# A minibinder against an HNH domain-containing protein

The surface we are covering, on an HNH domain-containing protein, has two parts: a loop bearing neighbouring phenylalanines, and a helix lined with hydrophobic and charged side chains. Our 93-residue minibinder lies across both, mainly through its fourth and fifth helices. Every structure and binding outcome here is computed rather than measured.

The target: MSRYNRYMSKLQSDTDCCFFCGSPRMLEWHHIFGAANKKNSEKYGLMVRLCHNCHNEPPHGVHHNAELMRSLRRHGQIVFEETHSREEFRKIFGRNYIEAD

The starting binder: MAKKAAVKLAKRLAKKKSKEDQRKIIELAEELEESGKNLELQKEIGKKLLKYMSLADAIKLIFRAVFSLRPDQKKATKAMDEILEEMRKAKKQ

In silico complex, binder last:
Amino acid sequence: MSRYNRYMSKLQSDTDCCFFCGSPRMLEWHHIFGAANKKNSEKYGLMVRLCHNCHNEPPHGVHHNAELMRSLRRHGQIVFEETHSREEFRKIFGRNYIEAD
Amino acid sequence: MAKKAAVKLAKRLAKKKSKEDQRKIIELAEELEESGKNLELQKEIGKKLLKYMSLADAIKLIFRAVFSLRPDQKKATKAMDEILEEMRKAKKQ
Repeated sequence: MSRYNRYMSKLQSDTDCCFFCGSPRMLEWHHIFGAANKKNSEKYGLMVRLCHNCHNEPPHGVHHNAELMRSLRRHGQIVFEETHSREEFRKIFGRNYIEAD
Repeated sequence: MAKKAAVKLAKRLAKKKSKEDQRKIIELAEELEESGKNLELQKEIGKKLLKYMSLADAIKLIFRAVFSLRPDQKKATKAMDEILEEMRKAKKQ
């Protein structure tokens, strides 16, 4: 909430509702790239708001759906690359989520 | 996801645009909601949306429609990935 309002999103202009379902309730910040890359996700705005159900509730929340998580990470890389190179993404995040053509 | 969610989002994304652009964005969202499982149509709509809004906003619209139109999440995710790739390529030209 206001205590940690430094988070912003390049993926979602309307952060008062869930990215997936539009619910305004029980919103949590989701780091597109977690673990070692949480600070990089925060720095570059690779964040979305998700309601609890879409964030962490089995079986369909993003933490319980690897295919959905991968799709979100691809989305995050696509948006990052609007202002940065593929090489920058790989250096910062250590991996590429967009398949070679 | 609820039906017409993409049209509702499109109206919000369009509110500061010209009336002509608003109409075109809403028409695209309506076509998207009527597209069923027609992946090629969804790719074309996704690319057309880029004329009127940011890549991020266009992708969000596609997410809301695709997961509503395909109840099987594995199939919806696969379709979404293909649509995203087409939109990425179109944006880069």

Each mutant is built on the best design so far and compared with it. Only improvements carry forward.

## Helix 4 and the target's loop

We begin with p.Arg64Met, replacing an arginine that hydrogen-bonds to the backbone of target Cys18. This variant is predicted to bind about as well. Methionine rests against target Phe20, so packing may compensate for the lost bond.

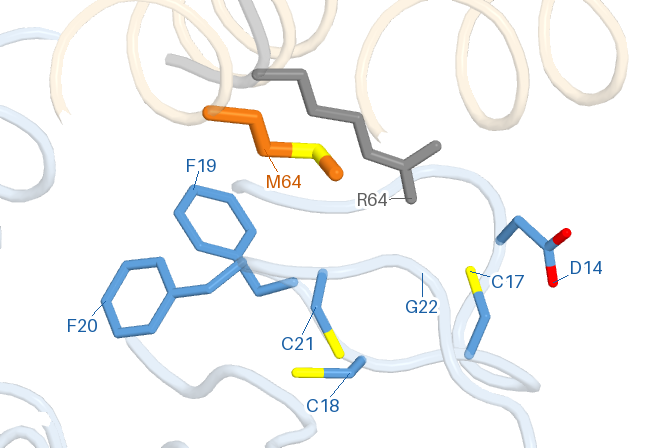
Here is p.Arg64Met, with the old side chain gray, the new one orange, and target residues, including Cys18 and Phe20, blue. Here and below, any dashes link polar atoms that lie close in one sampled model; the text counts only contacts that most of the models share.

Now p.Arg64Lys changes that same backbone-binding arginine while keeping its charge. With this mutation, predicted affinity slips. No reliable bound arrangement emerges to explain why, but charge alone seems insufficient.

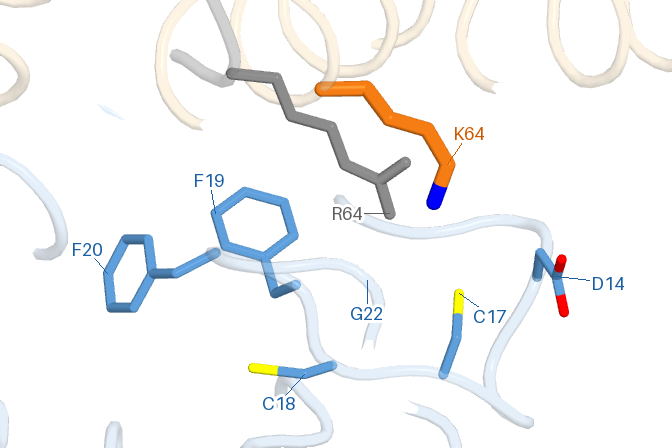
We see p.Arg64Lys beside target Cys18, Phe19 and Phe20.

Binder Ala56 touches target Leu11. Should the binder carry p.Ala56Gly, its affinity is expected to fall. The binder's placement is uncertain, so we can only infer a cause: glycine removes a packing methyl group and tends to loosen helices.

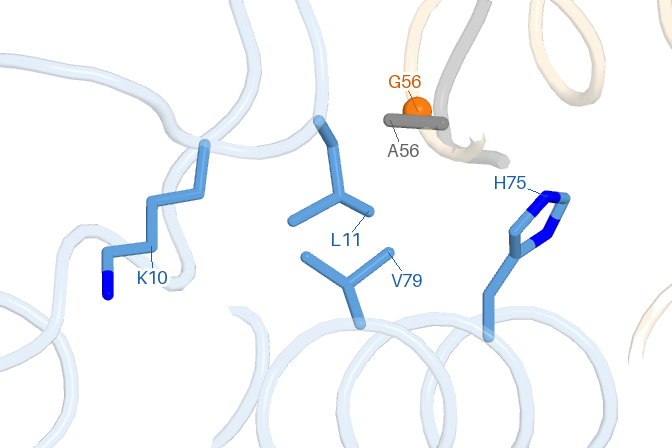
Target Leu11, His75 and Val79 surround p.Ala56Gly.

With p.Lys60Asn, we replace a lysine that forms a salt bridge with target Asp14 and leans on target Phe19. The model expects binding to rise sharply. Asparagine keeps the Phe19 contact, while binder Arg12 packs against target Asp14, binder Ala56 reaches target Val79, and binder Asp57 hydrogen-bonds to the backbone of target Ser13. A compact polar residue may let the helix settle better. We carry it forward.

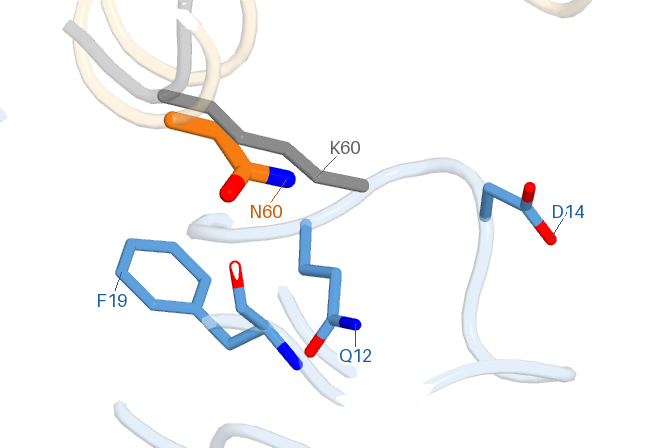
Here p.Lys60Asn faces target Gln12, Asp14 and Phe19.

## Around the junction of helices 4 and 5

On helix 5, p.Gln73Ser shortens a side chain that hydrogen-bonds to target Asn65. The prediction reads as probably a neutral change. Serine makes that bond too, which may be why, although binder Arg12 loses its packing against target Asp14.

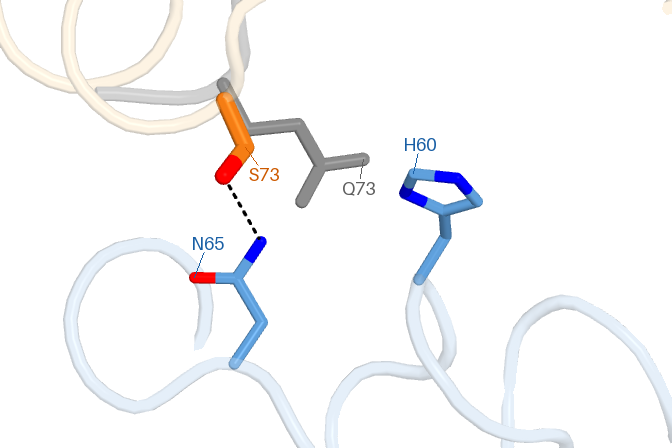
Target His60 and Asn65 accompany p.Gln73Ser.

Consider p.Arg64Met + p.Phe67Leu + p.Gln73Ile. At this point, the arginine bonds to the backbone of target Cys18 and Phe19 and touches Phe20, the phenylalanine meets target Leu68, and the glutamine bonds to target Asn65. Together, these mutations favor binding in the model, and we keep them.

Methionine now covers target Phe19 and Gly22, leucine meets target Phe20, and isoleucine lies against target His60 and Asn65. Binder Met1 and Leu9 also reach target Cys21 and Asp14, respectively. Broader nonpolar packing plausibly helps, but we cannot credit any one mutation.

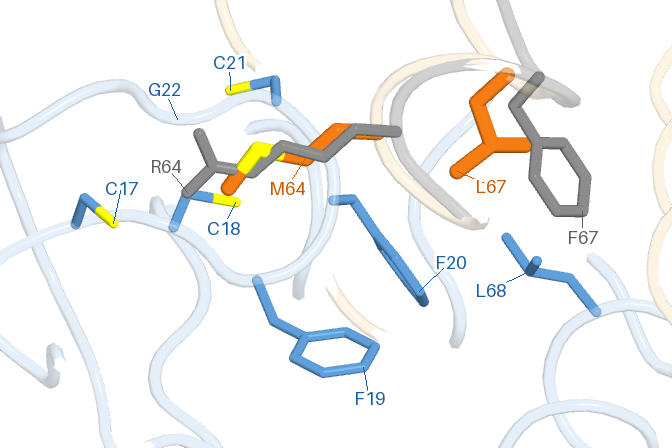
We see p.Arg64Met + p.Phe67Leu with target Phe19, Phe20, Gly22 and Leu68.

## Helix 3, then the loop-facing side

On helix 3, p.Leu41Glu changes a residue with no lasting target contact. The variant binds about as well in the prediction. Glutamate finds no steady partner either, presumably being too distant.

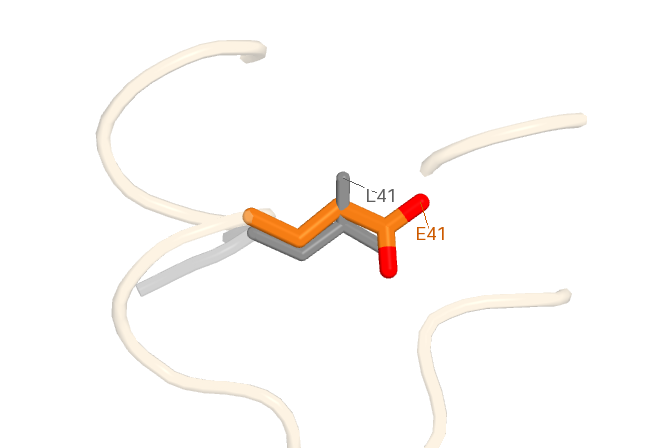
Here is p.Leu41Glu, with no target residue near enough to draw.

Back on helix 4, p.Asn60Leu + p.Ser68Arg replaces the asparagine against target Phe19 and a serine without a steady target partner. Where both are made, computed affinity drops. Leucine touches target Gln12 and Phe19, arginine stays unengaged, and binder Leu67 gains target Leu68. Lost polarity at binder position 60 may be the cost, though the arginine could contribute.

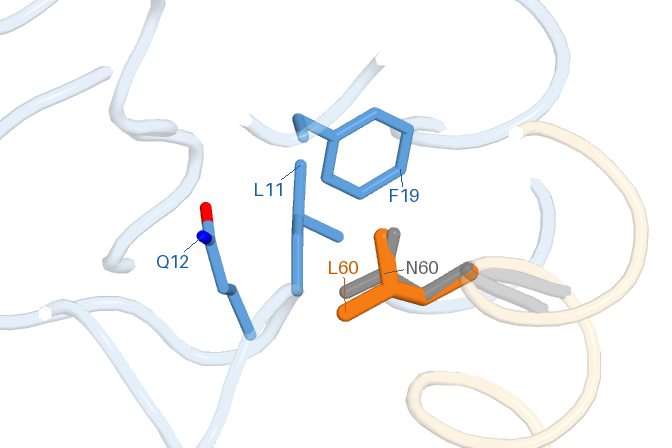
Target Leu11, Gln12 and Phe19 frame p.Asn60Leu.

Binder Leu9, on helix 1, rests against target Asp14, and binder Asn60 against target Phe19. Should we make p.Leu9Lys + p.Asn60Phe, predicted affinity falls steeply. Lysine forms a salt bridge with target Asp14, and phenylalanine meets target Gln12 and Phe19. However, the binder loses packing from Met1 and Arg12, along with Asp57's bond to the target backbone. Perhaps the bulky ring unseats the loop, though the two mutations remain entangled.

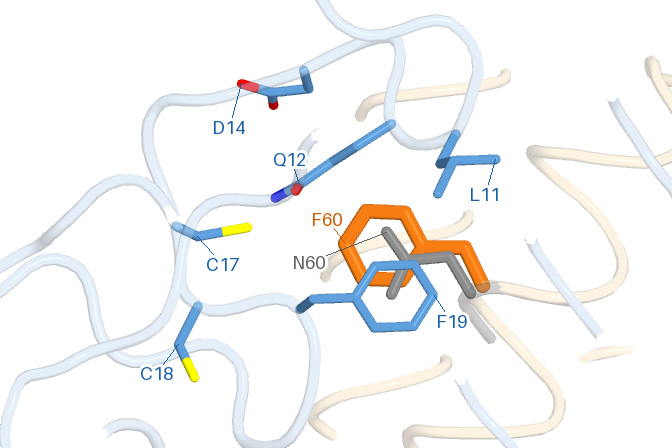
Here p.Asn60Phe sits near target Gln12, Asp14 and Phe19.

## Across the target's helix and loop

Next comes p.Ile62Met + p.Thr77Ala. The isoleucine, on helix 4, has no stable target contact; the threonine, on helix 5, touches target Glu67 and Leu68. For this pair, the model expects binding to rise, so both stay.

Methionine remains unengaged. Alanine keeps target Glu67, and its backbone hydrogen-bonds to target Ser71. Binder Phe63, Leu67 and Ile73 all gain target Leu68, although packing against target Asp14 and Val79 diminishes. The smaller residue may let the helices approach, but we have not isolated its effect.

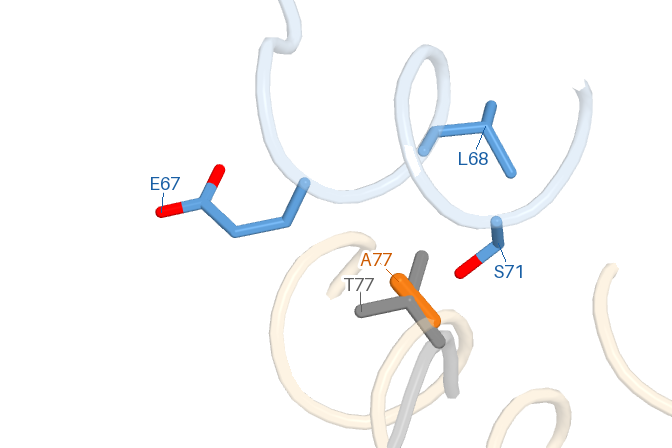
We see p.Thr77Ala against target Glu67, Leu68 and Ser71.

At the binder's amino terminus, p.Met1Val replaces a methionine touching target Cys21. The computed verdict is probably neutral. Valine holds no steady contact, suggesting that this peripheral interaction is dispensable.

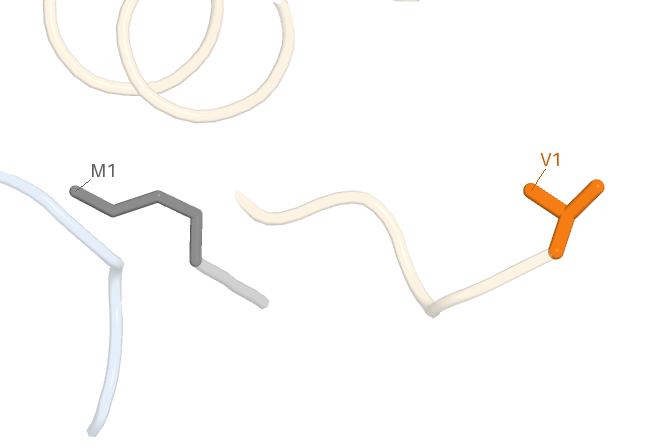
For p.Met1Val, the old binder is overlaid on the new pose, with no target residue close enough to draw.

Binder Leu67 lies against target Phe20 and Leu68. Within this binding region, p.Leu67Lys has a neutral influence on predicted binding. Lysine keeps both contacts, probably through its hydrocarbon stem, while binder Met64 trades target Gly22 for Phe20.

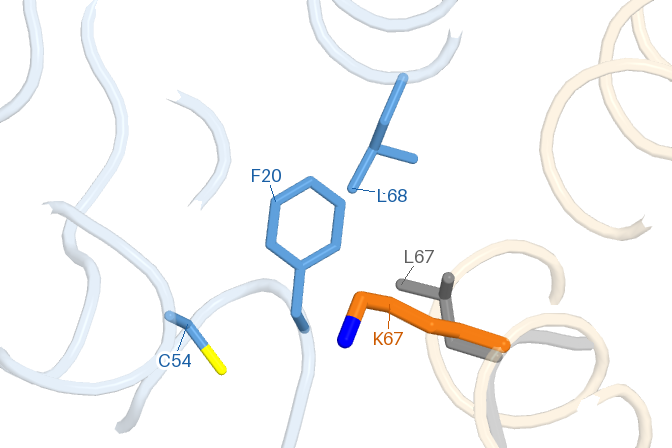
Target Phe20, Cys54 and Leu68 surround p.Leu67Lys.

Now take p.Ala2Ser + p.Asn60His + p.Leu84Met. The alanine grazes target Cys21; the asparagine touches target Phe19 and by now hydrogen-bonds to its backbone; the leucine, on helix 5, meets target Arg74, His75 and Ile78. This variant is modelled to bind about as well. Each replacement preserves those contacts, with histidine adding target Gln12 and methionine target Ser71. Histidine's hydrogen bonding may let it stand in for asparagine.

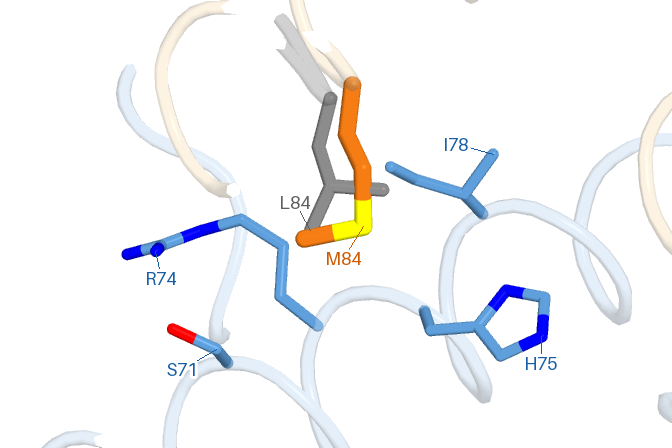
Here p.Leu84Met faces target Ser71, Arg74, His75 and Ile78.

## Along helix 5 and its neighbours

In p.Leu67Asn + p.Arg88Tyr, the leucine starts against target Phe20 and Leu68. The arginine touches target Ile78 and Ile98 and pairs with target Asp101, near the like-charged target Arg86. With both changed, modelled affinity slips. Asparagine only brushes leucine's partners, tyrosine retains just target Ile78, and binder Leu84 loses target Arg74. Thinner packing at either site could be responsible.

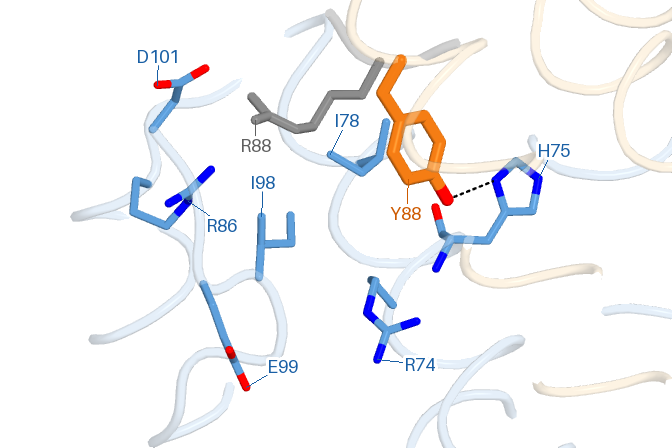
We see p.Arg88Tyr with target Ile78, Arg86, Ile98 and Asp101.

Binder Met64 covers target Phe19 and Gly22, while binder Ala77 engages target Glu67 and Ser71. Should the binder carry p.Met64Arg + p.Ala77Asn, its affinity is expected to fall. Arginine recovers its bonds to the target's loop backbone. Asparagine touches target Glu67 and Leu68, but the Ser71 bond disappears, and binder Phe63 and Ile73 lose target Leu68. Since arginine and methionine were comparable earlier, crowding at binder position 77 seems the likelier cause.

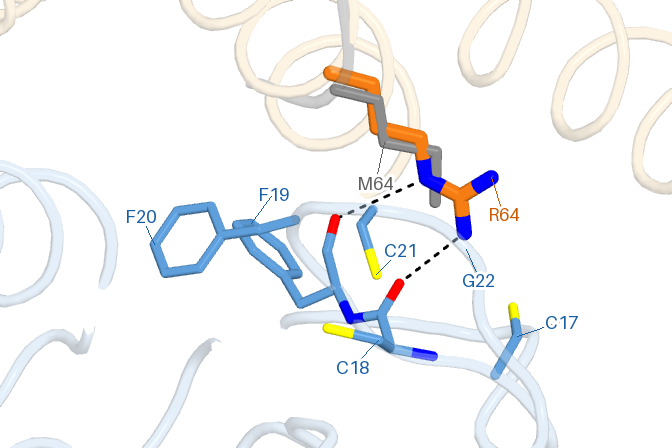
Target Cys18, Phe19, Phe20 and Gly22 border p.Met64Arg.

What about p.Arg88Asp, reversing the charge that lies beside target Ile78, Arg86, Ile98 and Asp101? The model expects binding to hold. Aspartate keeps only target Ile78, binder Leu84 loses target Arg74, and binder Lys92 approaches the like-charged target Arg86. The salt bridge therefore looks dispensable, which points toward binder Asn67 in the earlier tyrosine-containing pair.

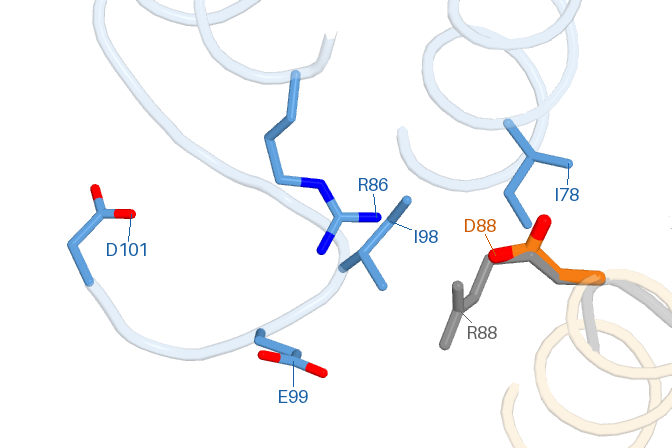
Here p.Arg88Asp appears with target Ile78, Arg86 and Asp101.

With p.Asn60Ile + p.Ile73Gln, we replace the asparagine bonded to target Phe19 and the isoleucine against target His60, Asn65 and Leu68. The pair disfavors binding in the prediction. The new isoleucine touches target Gln12 and Phe19 without the backbone bond, and glutamine engages only target Asn65. Binder Asp57 also loses its bond to the backbone of target Ser13. Both lost hydrogen bonds and reduced packing may matter.

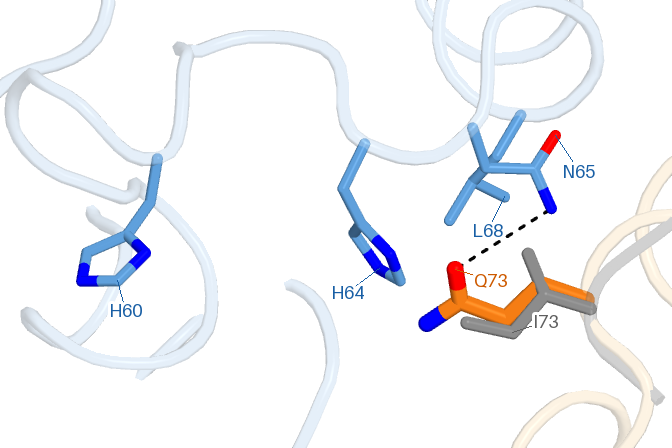
We see p.Ile73Gln beside target His60, Asn65 and Leu68.

## The whole interface

The overall best design carries p.Lys60Asn + p.Ile62Met + p.Arg64Met + p.Phe67Leu + p.Gln73Ile + p.Thr77Ala. It is predicted to bind far better than the start, with a confidently modelled interface.

Its sequence: MAKKAAVKLAKRLAKKKSKEDQRKIIELAEELEESGKNLELQKEIGKKLLKYMSLADAINLMFMAVLSLRPDIKKAAKAMDEILEEMRKAKKQ

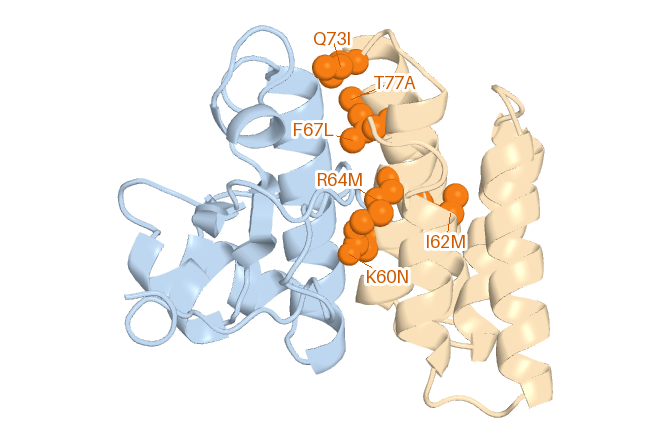
The final complex has the target pale blue, the binder pale orange, and side chains that differ from the start as orange spheres.

So what does this target want? The predictions favor a nonpolar binder face over target Phe19, Phe20, Leu68, His75 and Ile78. Binder Phe63 sits at its centre, supported by Leu55, Ile59, Met64, Ile73 and Leu84. Around it, binder Arg12 and Asp81 pair with target Asp14 and Arg74, although neither these charges nor Phe63 is tested by mutation.

On the binder, the predictions favor a compact hydrogen-bonding residue at position 60 and, judging from combined mutations, a small one at 77 and a hydrophobic one at 73. Position 67 seems to need enough hydrocarbon to pack, while 1, 41 and 88 tolerate the single changes tried. The predictions argue against glycine at 56 and lysine at 60 or 64, and more tentatively against hydrophobic residues at 60 and asparagine at 67 or 77.